Q: How does a nanobody grip a site that mixes small hydrophobic side chains, charged groups and exposed strand backbone? The target is a ribbon-helix-helix domain-containing protein from Alphaproteobacteria.

Target: MQDVPSHKAASPTPASIIKHSVTIAGHATSISLESAFWDALKEIAEARTLSVAALIAEIDAARVESSPSRKNLSSAIRVYILRTVRK

Starting nanobody: QVQLQESGGGLVQAGGSLRLSCAASGNLSGLNFMGWYRQAPGKEREFVASITLGGGPLYADSVKGRFTISRDNAKNTVYLQMNSLKPEDTAVYYCAVYKDDPGRPGSVKAYWGQGTQVTVSS

Backbone model:
């Protein structure tokens, strides 16, 4: 029985997928990542004195030559985070 | 709002070196990183290298080990030392600044220089 009001949003869990739209260098892009990965990006960006959007732009730019297309940005972000926290 | 002045381009033989400079001025509030991009005739502009305020560099795979990006924070100037140049490095090199977009929170805006030509002869 679903009686909960439909406009009331639940707090995200760490595994909840969250979609953010960002504009990077004139290109709008939409990125879907688990909430835990968004939180990790915020922490890493703060430590590096970057905005989250700038960190994503840097990750995206770096993968262009080692990746066949832009279609793996969410994966590139997750790999970047994993490598960063494992240091 | 941001002005960028590149210099240091030119003609060099393969195996040679060049050092590019880019001085940034104007409103640098919210500056995140500066970098270099290049565009060869008939190709899309591609990333070369970037450096953050803290001095953390990042390189494209095609230039890693040959190019070095560095930064003078006091002058808001970035440098690109390009060694072991190849004909494939021939392009117009553009300096870029990425800073927070105050009109679109959570987004960044890029400002571009006019470019400096690098030509590497075989």
């Amino acid at each position: 029985m679903q009686d909960v009001p439909s406009h009331k949003a639940a707090s995200p869990t760490p595994a909840s997928i969250i979609k953010h739209s960002v504009t990077i260098a004139g290109h709008a892009t939409s990125i879907s990542l688990e909430s835990a990965f968004w939180d990790a990006l915020k922490e890493i960006a703060e430590a590096r004195t970057l905005s989250v959007a700038a960190l994503i732009a840097e990750i995206d730019a770096a993968r262009v030559e080692s990746s066949p297309s832009r279609k793996n940005l969410s994966s590139a972000i997750r790999v970047y985070i994993l490598r960063t926290v494992r240091k | 709002q941001v002005q960028l002045q590149e210099s240091g381009g030119g003609l060099v033989q393969a195996g040679g070196s060049l050092r590019l400079s880019c001085a940034a001025s104007g409103n640098l509030s919210g500056l995140n990183f500066m970098g270099w991009y290049r565009q060869a005739p008939g190709k899309e502009r591609e990333f070369v290298a970037s450096i953050t305020l803290g001095g953390g560099p990042l390189y494209a795979d095609s230039v890693k080990g040959r190019f070095t990006i560095s930064r003078d924070n006091a002058k808001n100037t970035v440098y690109l030392q390009m060694n072991s140049l190849k004909p494939e490095d021939t392009a117009v090199y553009y300096c870029a600044v990425y800073k927070d977009d105050p009109g679109r929170p959570g987004s960044v805006k890029a400002y571009w220089g006019q470019g400096t030509q690098v030509t590497v002869s075989s």

A: It has to cover the nonpolar surface while giving buried polar groups partners. The structures and binding effects here are computed, not measured, and may be mistaken. Numbering runs sequentially along each chain, without an antibody scheme.

Q: The first candidate combines F33Y and L58G. Binder Phe33 touches target Leu50, Ala54 and Glu58, while binder Leu58 touches target Glu58 and Ala62. What happens?

A: The modelled interaction gets much weaker, with no reliable placement. The added hydroxyl or the lost leucine packing could be responsible.

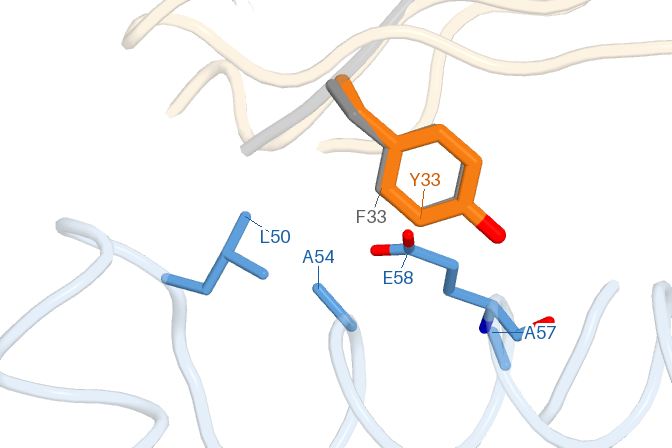
F33Y near target Leu50, Ala54, Ala57 and Glu58, with the old side chain gray, the new one orange and target residues blue. Dashes in these pictures mark polar contacts in a single prediction; the text counts only contacts that most of the models share.

Q: What about S107L? In CDR3, Ser107 rests against target Thr23 and hydrogen-bonds to its backbone.

A: It is predicted to be harmful. The binding geometry becomes uncertain, perhaps because leucine's side chain cannot make that bond.

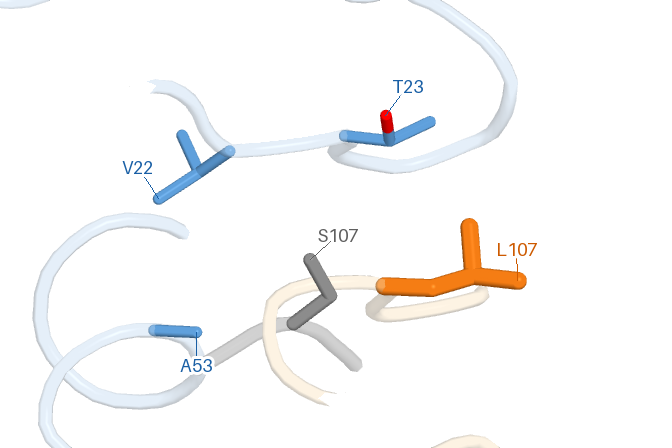
S107L beside target Val22, Thr23 and Ala53.

Q: And F33L, replacing the CDR1 ring that lies over target Leu50, Ala54 and Glu58?

A: This is a poorer predicted binder, without a dependable pose. Leucine may cover the helix less fully.

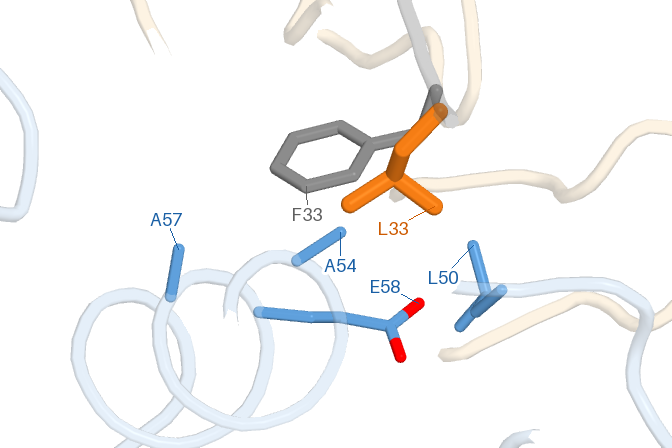
F33L with target Leu50, Ala54, Ala57 and Glu58.

Q: In CDR2, Leu53 only grazes target Thr49. What does L53W do?

A: It weakens the modelled interaction. No trustworthy arrangement emerges, and so slight an original contact does little to explain why.

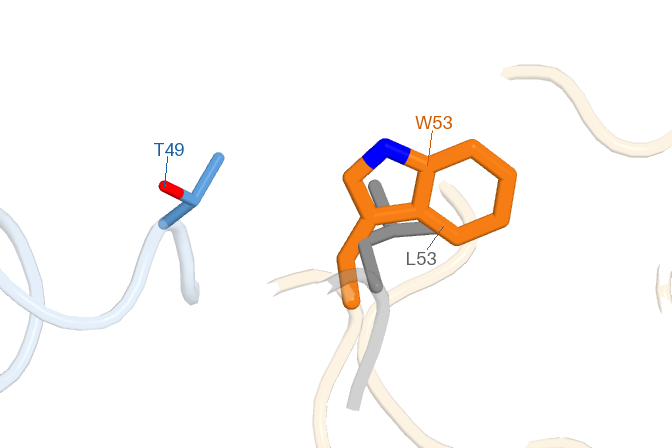
L53W near target Thr49.

Q: How do S29P and T52N fare together? Binder Ser29 has no consistent target contact, and binder Thr52 sits against target Leu50.

A: The pair is predicted to be harmful and leaves the docking uncertain. Proline might distort CDR1, or asparagine might suit the leucine less than methyl-bearing threonine does.

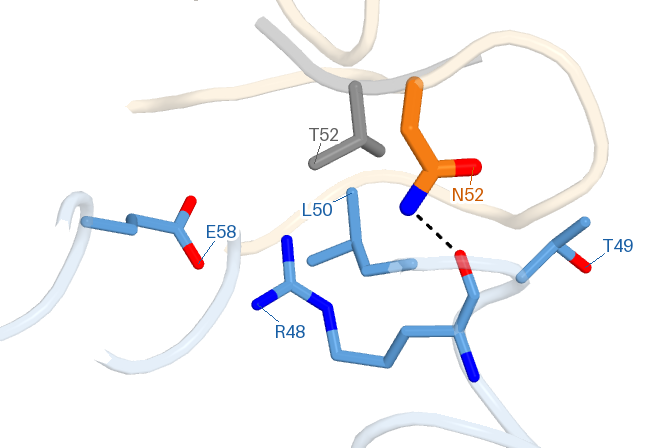
T52N among target Arg48, Thr49, Leu50 and Glu58.

Q: Another candidate pairs F33L with G106Y. Binder Phe33 covers target Leu50, Ala54 and Glu58; Gly106, in CDR3, just brushes target Val22 and Ala53. What follows?

A: It is a better predicted binder and becomes the best design so far. Leu33 still meets target Leu50 and Glu58. Tyr106 lies against target His20, Val22 and Val52 and makes a backbone-to-backbone hydrogen bond with target Thr23, while binder Ser107 loses its bond and packing there. Since F33L alone is unfavorable, the gain probably comes from tyrosine covering surface that glycine leaves bare.

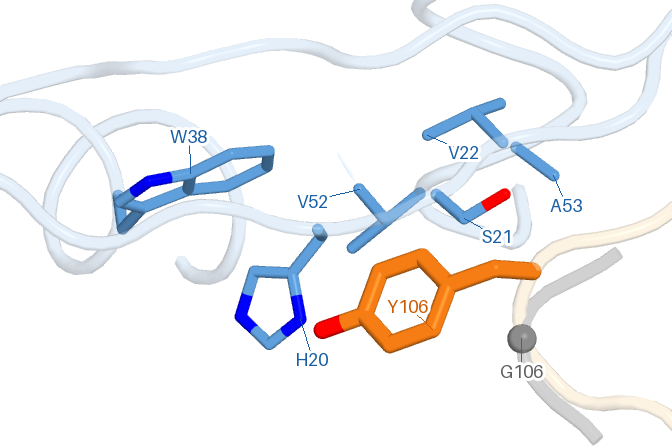
G106Y with target His20, Val22, Trp38 and Val52.

Q: On that design, what about S50R with Y106H? In CDR2, Ser50 hydrogen-bonds to target Glu58, and binder Tyr106 has the contacts just described.

A: The modelled interaction gets far weaker, with no convincing fit. Arginine may be too bulky despite complementing glutamate's charge, and histidine may suit the valines less; their effects are not separated.

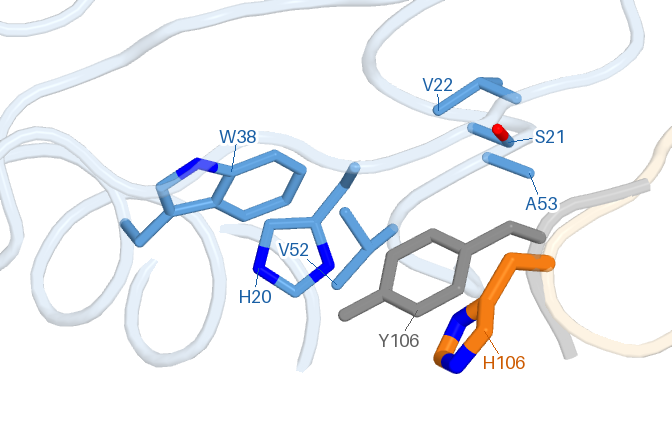
Y106H near target His20, Val22, Trp38 and Val52.

Q: What if S50P alone replaces the serine bonded to target Glu58?

A: That is predicted to be very harmful, and the pose is unresolved. Proline removes the hydroxyl and may also disturb the nanobody's strand.

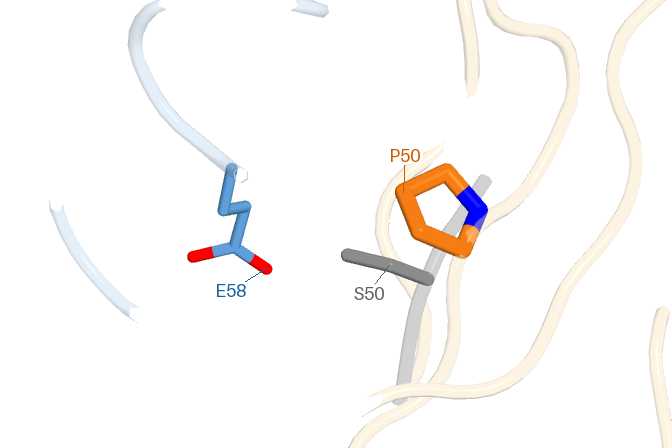
S50P beside target Glu58.

Q: What does T52K do where the binder's threonine meets target Leu50?

A: It gives a much poorer predicted binder that cannot be placed reliably. A long, charged side chain may not fit here.

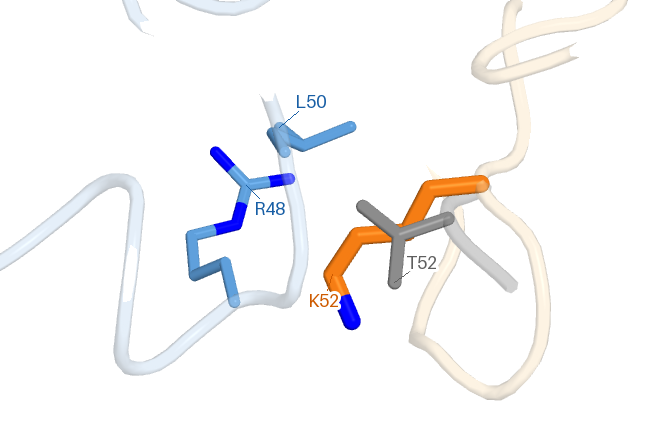
T52K with target Arg48 and Leu50.

Q: And T52M, at that same contact with target Leu50?

A: Again the modelled interaction is far weaker and the geometry uncertain. Methionine is uncharged, so length or the loss of threonine's branched, hydroxyl-bearing shape seems a likelier shared cause than charge.

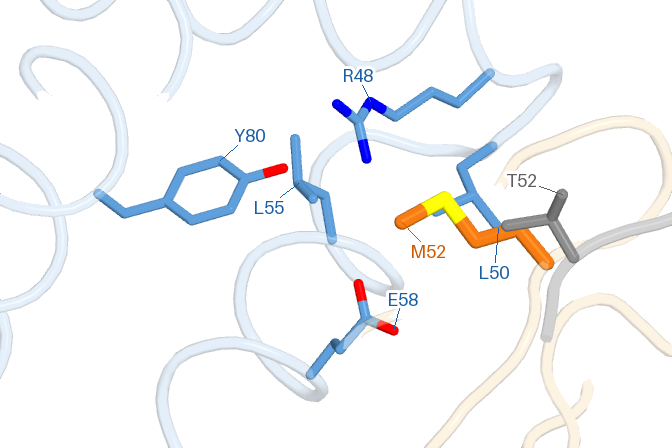
T52M among target Arg48, Leu50, Leu55, Glu58 and Tyr80.

Q: Binder Ser50 bonds to target Glu58, and binder Leu58 leans on the same glutamate. What comes of S50G with L58A?

A: Together they are predicted to be very harmful, leaving no credible pose. Shortening both probably strips the glutamate of a polar partner and its cover, though neither substitution is isolated.

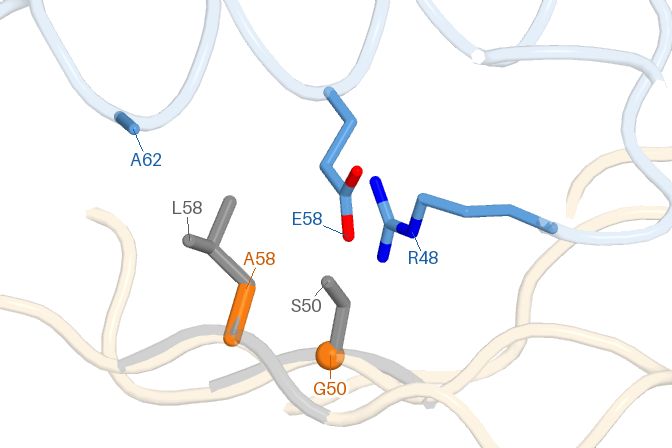
L58A and S50G, laid onto the earlier design's pose, with target Arg48, Glu58 and Ala62.

Q: What about Y106M? The binder's tyrosine touches target His20, Val22 and Val52, with a backbone bond to Thr23.

A: The modelled interaction gets stronger, and the substitution is carried forward. Met106 keeps the backbone bond and both valine contacts but loses target His20. A flexible, nonpolar chain may fit the valines better than a rigid ring.

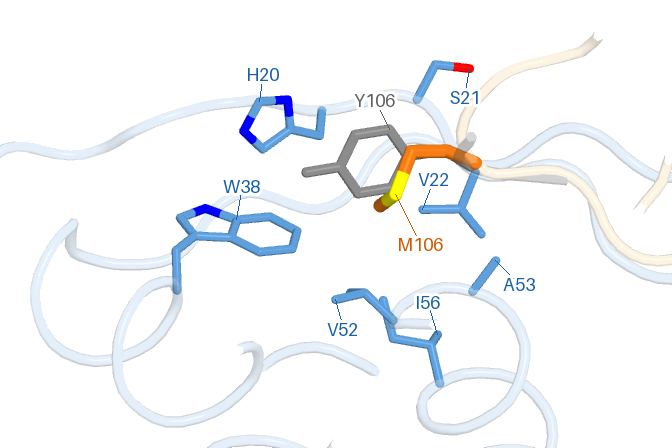
Y106M with target His20, Val22, Trp38, Val52 and Ile56.

Q: Lys109 in CDR3 has no lasting target contact. Does K109R matter?

A: It is predicted to be harmless but brings no clear gain, so lysine stays. Arginine likewise finds no steady partner, which probably explains the result.

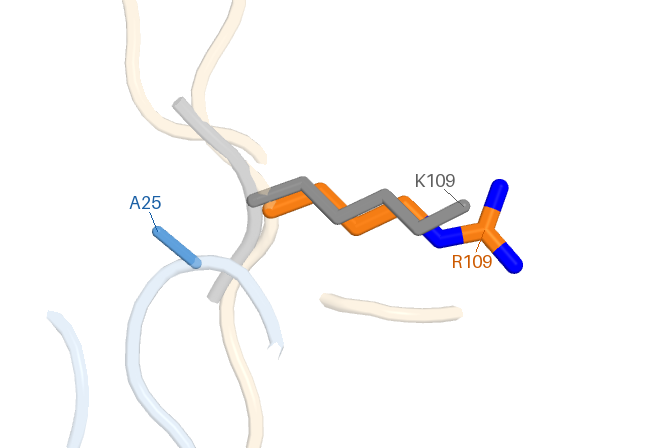
K109R near target Ala25.

Q: How about Y98I with S107Y? In CDR3, Tyr98 rests on target Ala57, while Ser107 now only skims target Thr23 and Ala53.

A: This candidate is a poorer predicted binder. Tyr107 settles against target Thr23, but Ile98 hardly reaches target Ala57. The lost helix contact may outweigh the new one, although either substitution could be responsible.

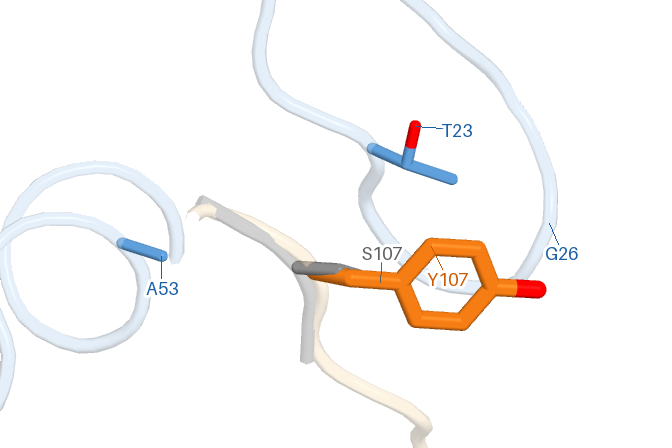
S107Y beside target Thr23, Gly26 and Ala53.

Q: In CDR2, Gly56 hydrogen-bonds through its backbone to target Arg48. What does G56Q change?

A: The modelled interaction stays about the same, and glycine is retained. Gln56 both bonds to and touches the arginine, but the cost of ordering a flexible side chain may offset the extra contact.

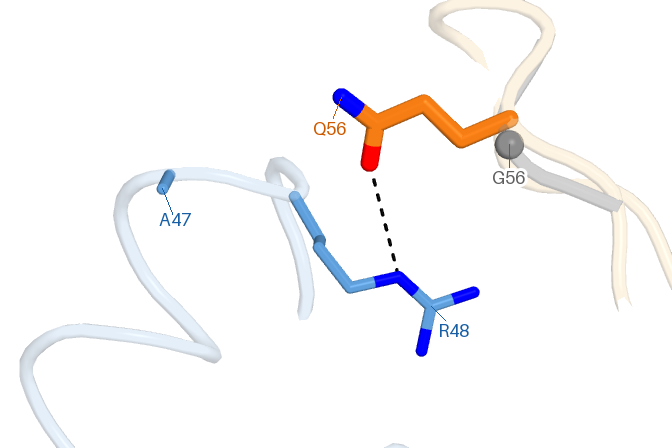
G56Q with target Ala47 and Arg48.

Q: And L31K in CDR1, where leucine makes no consistent target contact?

A: It is predicted to be helpful and is kept. Lys31 lies along target Thr49 and Leu50. Binder Glu44 gains a salt bridge with target Arg70, and binder Thr52 gains a hydrogen bond to the backbone of target Arg48. Meanwhile, binder Asn32 loses its contacts with target Leu50, Ser51 and Ala54. The benefit may come from a shifted interface, since the lysine itself forms no salt bridge.

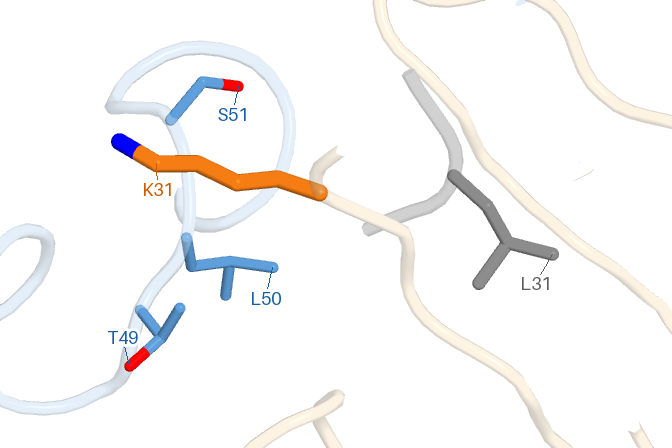
L31K near target Thr49, Leu50 and Ser51, with the old binder laid onto the new pose.

Q: Which design is best overall?

A: The one carrying L31K, F33L and G106M relative to the start. It is a far better predicted binder, with a confidently modelled interface.

Final nanobody: QVQLQESGGGLVQAGGSLRLSCAASGNLSGKNLMGWYRQAPGKEREFVASITLGGGPLYADSVKGRFTISRDNAKNTVYLQMNSLKPEDTAVYYCAVYKDDPGRPMSVKAYWGQGTQVTVSS

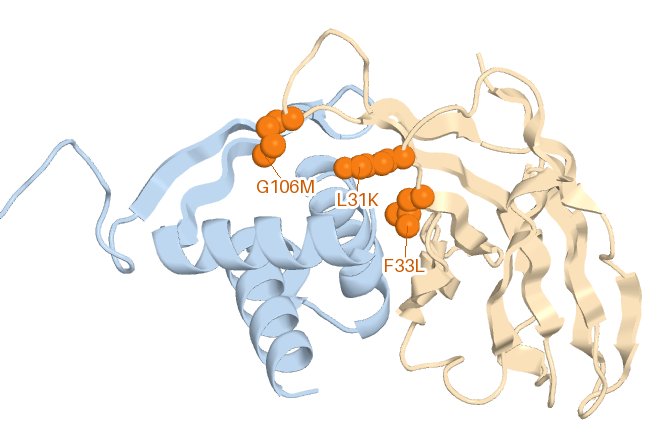
The whole final complex, with the target pale blue, the binder pale orange and side chains that differ from the start as orange spheres.

Q: What does this target want from a binder?

A: The predictions favor a CDR3 that pairs its backbone with target Thr23 and Ala25, through binder positions 106 and 108, and covers nearby nonpolar surface. Methionine does best of the residues tried at 106, meeting target Val22, Trp38 and Val52, while binder Val108 touches target Ile24, Ala53 and Ala54. Binder Tyr98 covers target Ala57, and binder Asp100 bonds to target Ser51.

Around target Leu50 and Glu58, the predictions favor keeping the binder's small, hydroxyl-bearing Ser50 and Thr52 and hydrophobic Leu58, with lysine at 31. Leucine at 33 is supported only alongside a larger residue at 106. Framework Tyr37 and Phe47 add aromatic cover over target Ala61, and framework Glu44 pairs with target Arg70.

On the binder, the predictions argue against proline at 50, long side chains at 52, tryptophan at 53 and leucine at 107. Trimming 58 or 98 also looks unfavorable, though that evidence comes only from paired substitutions.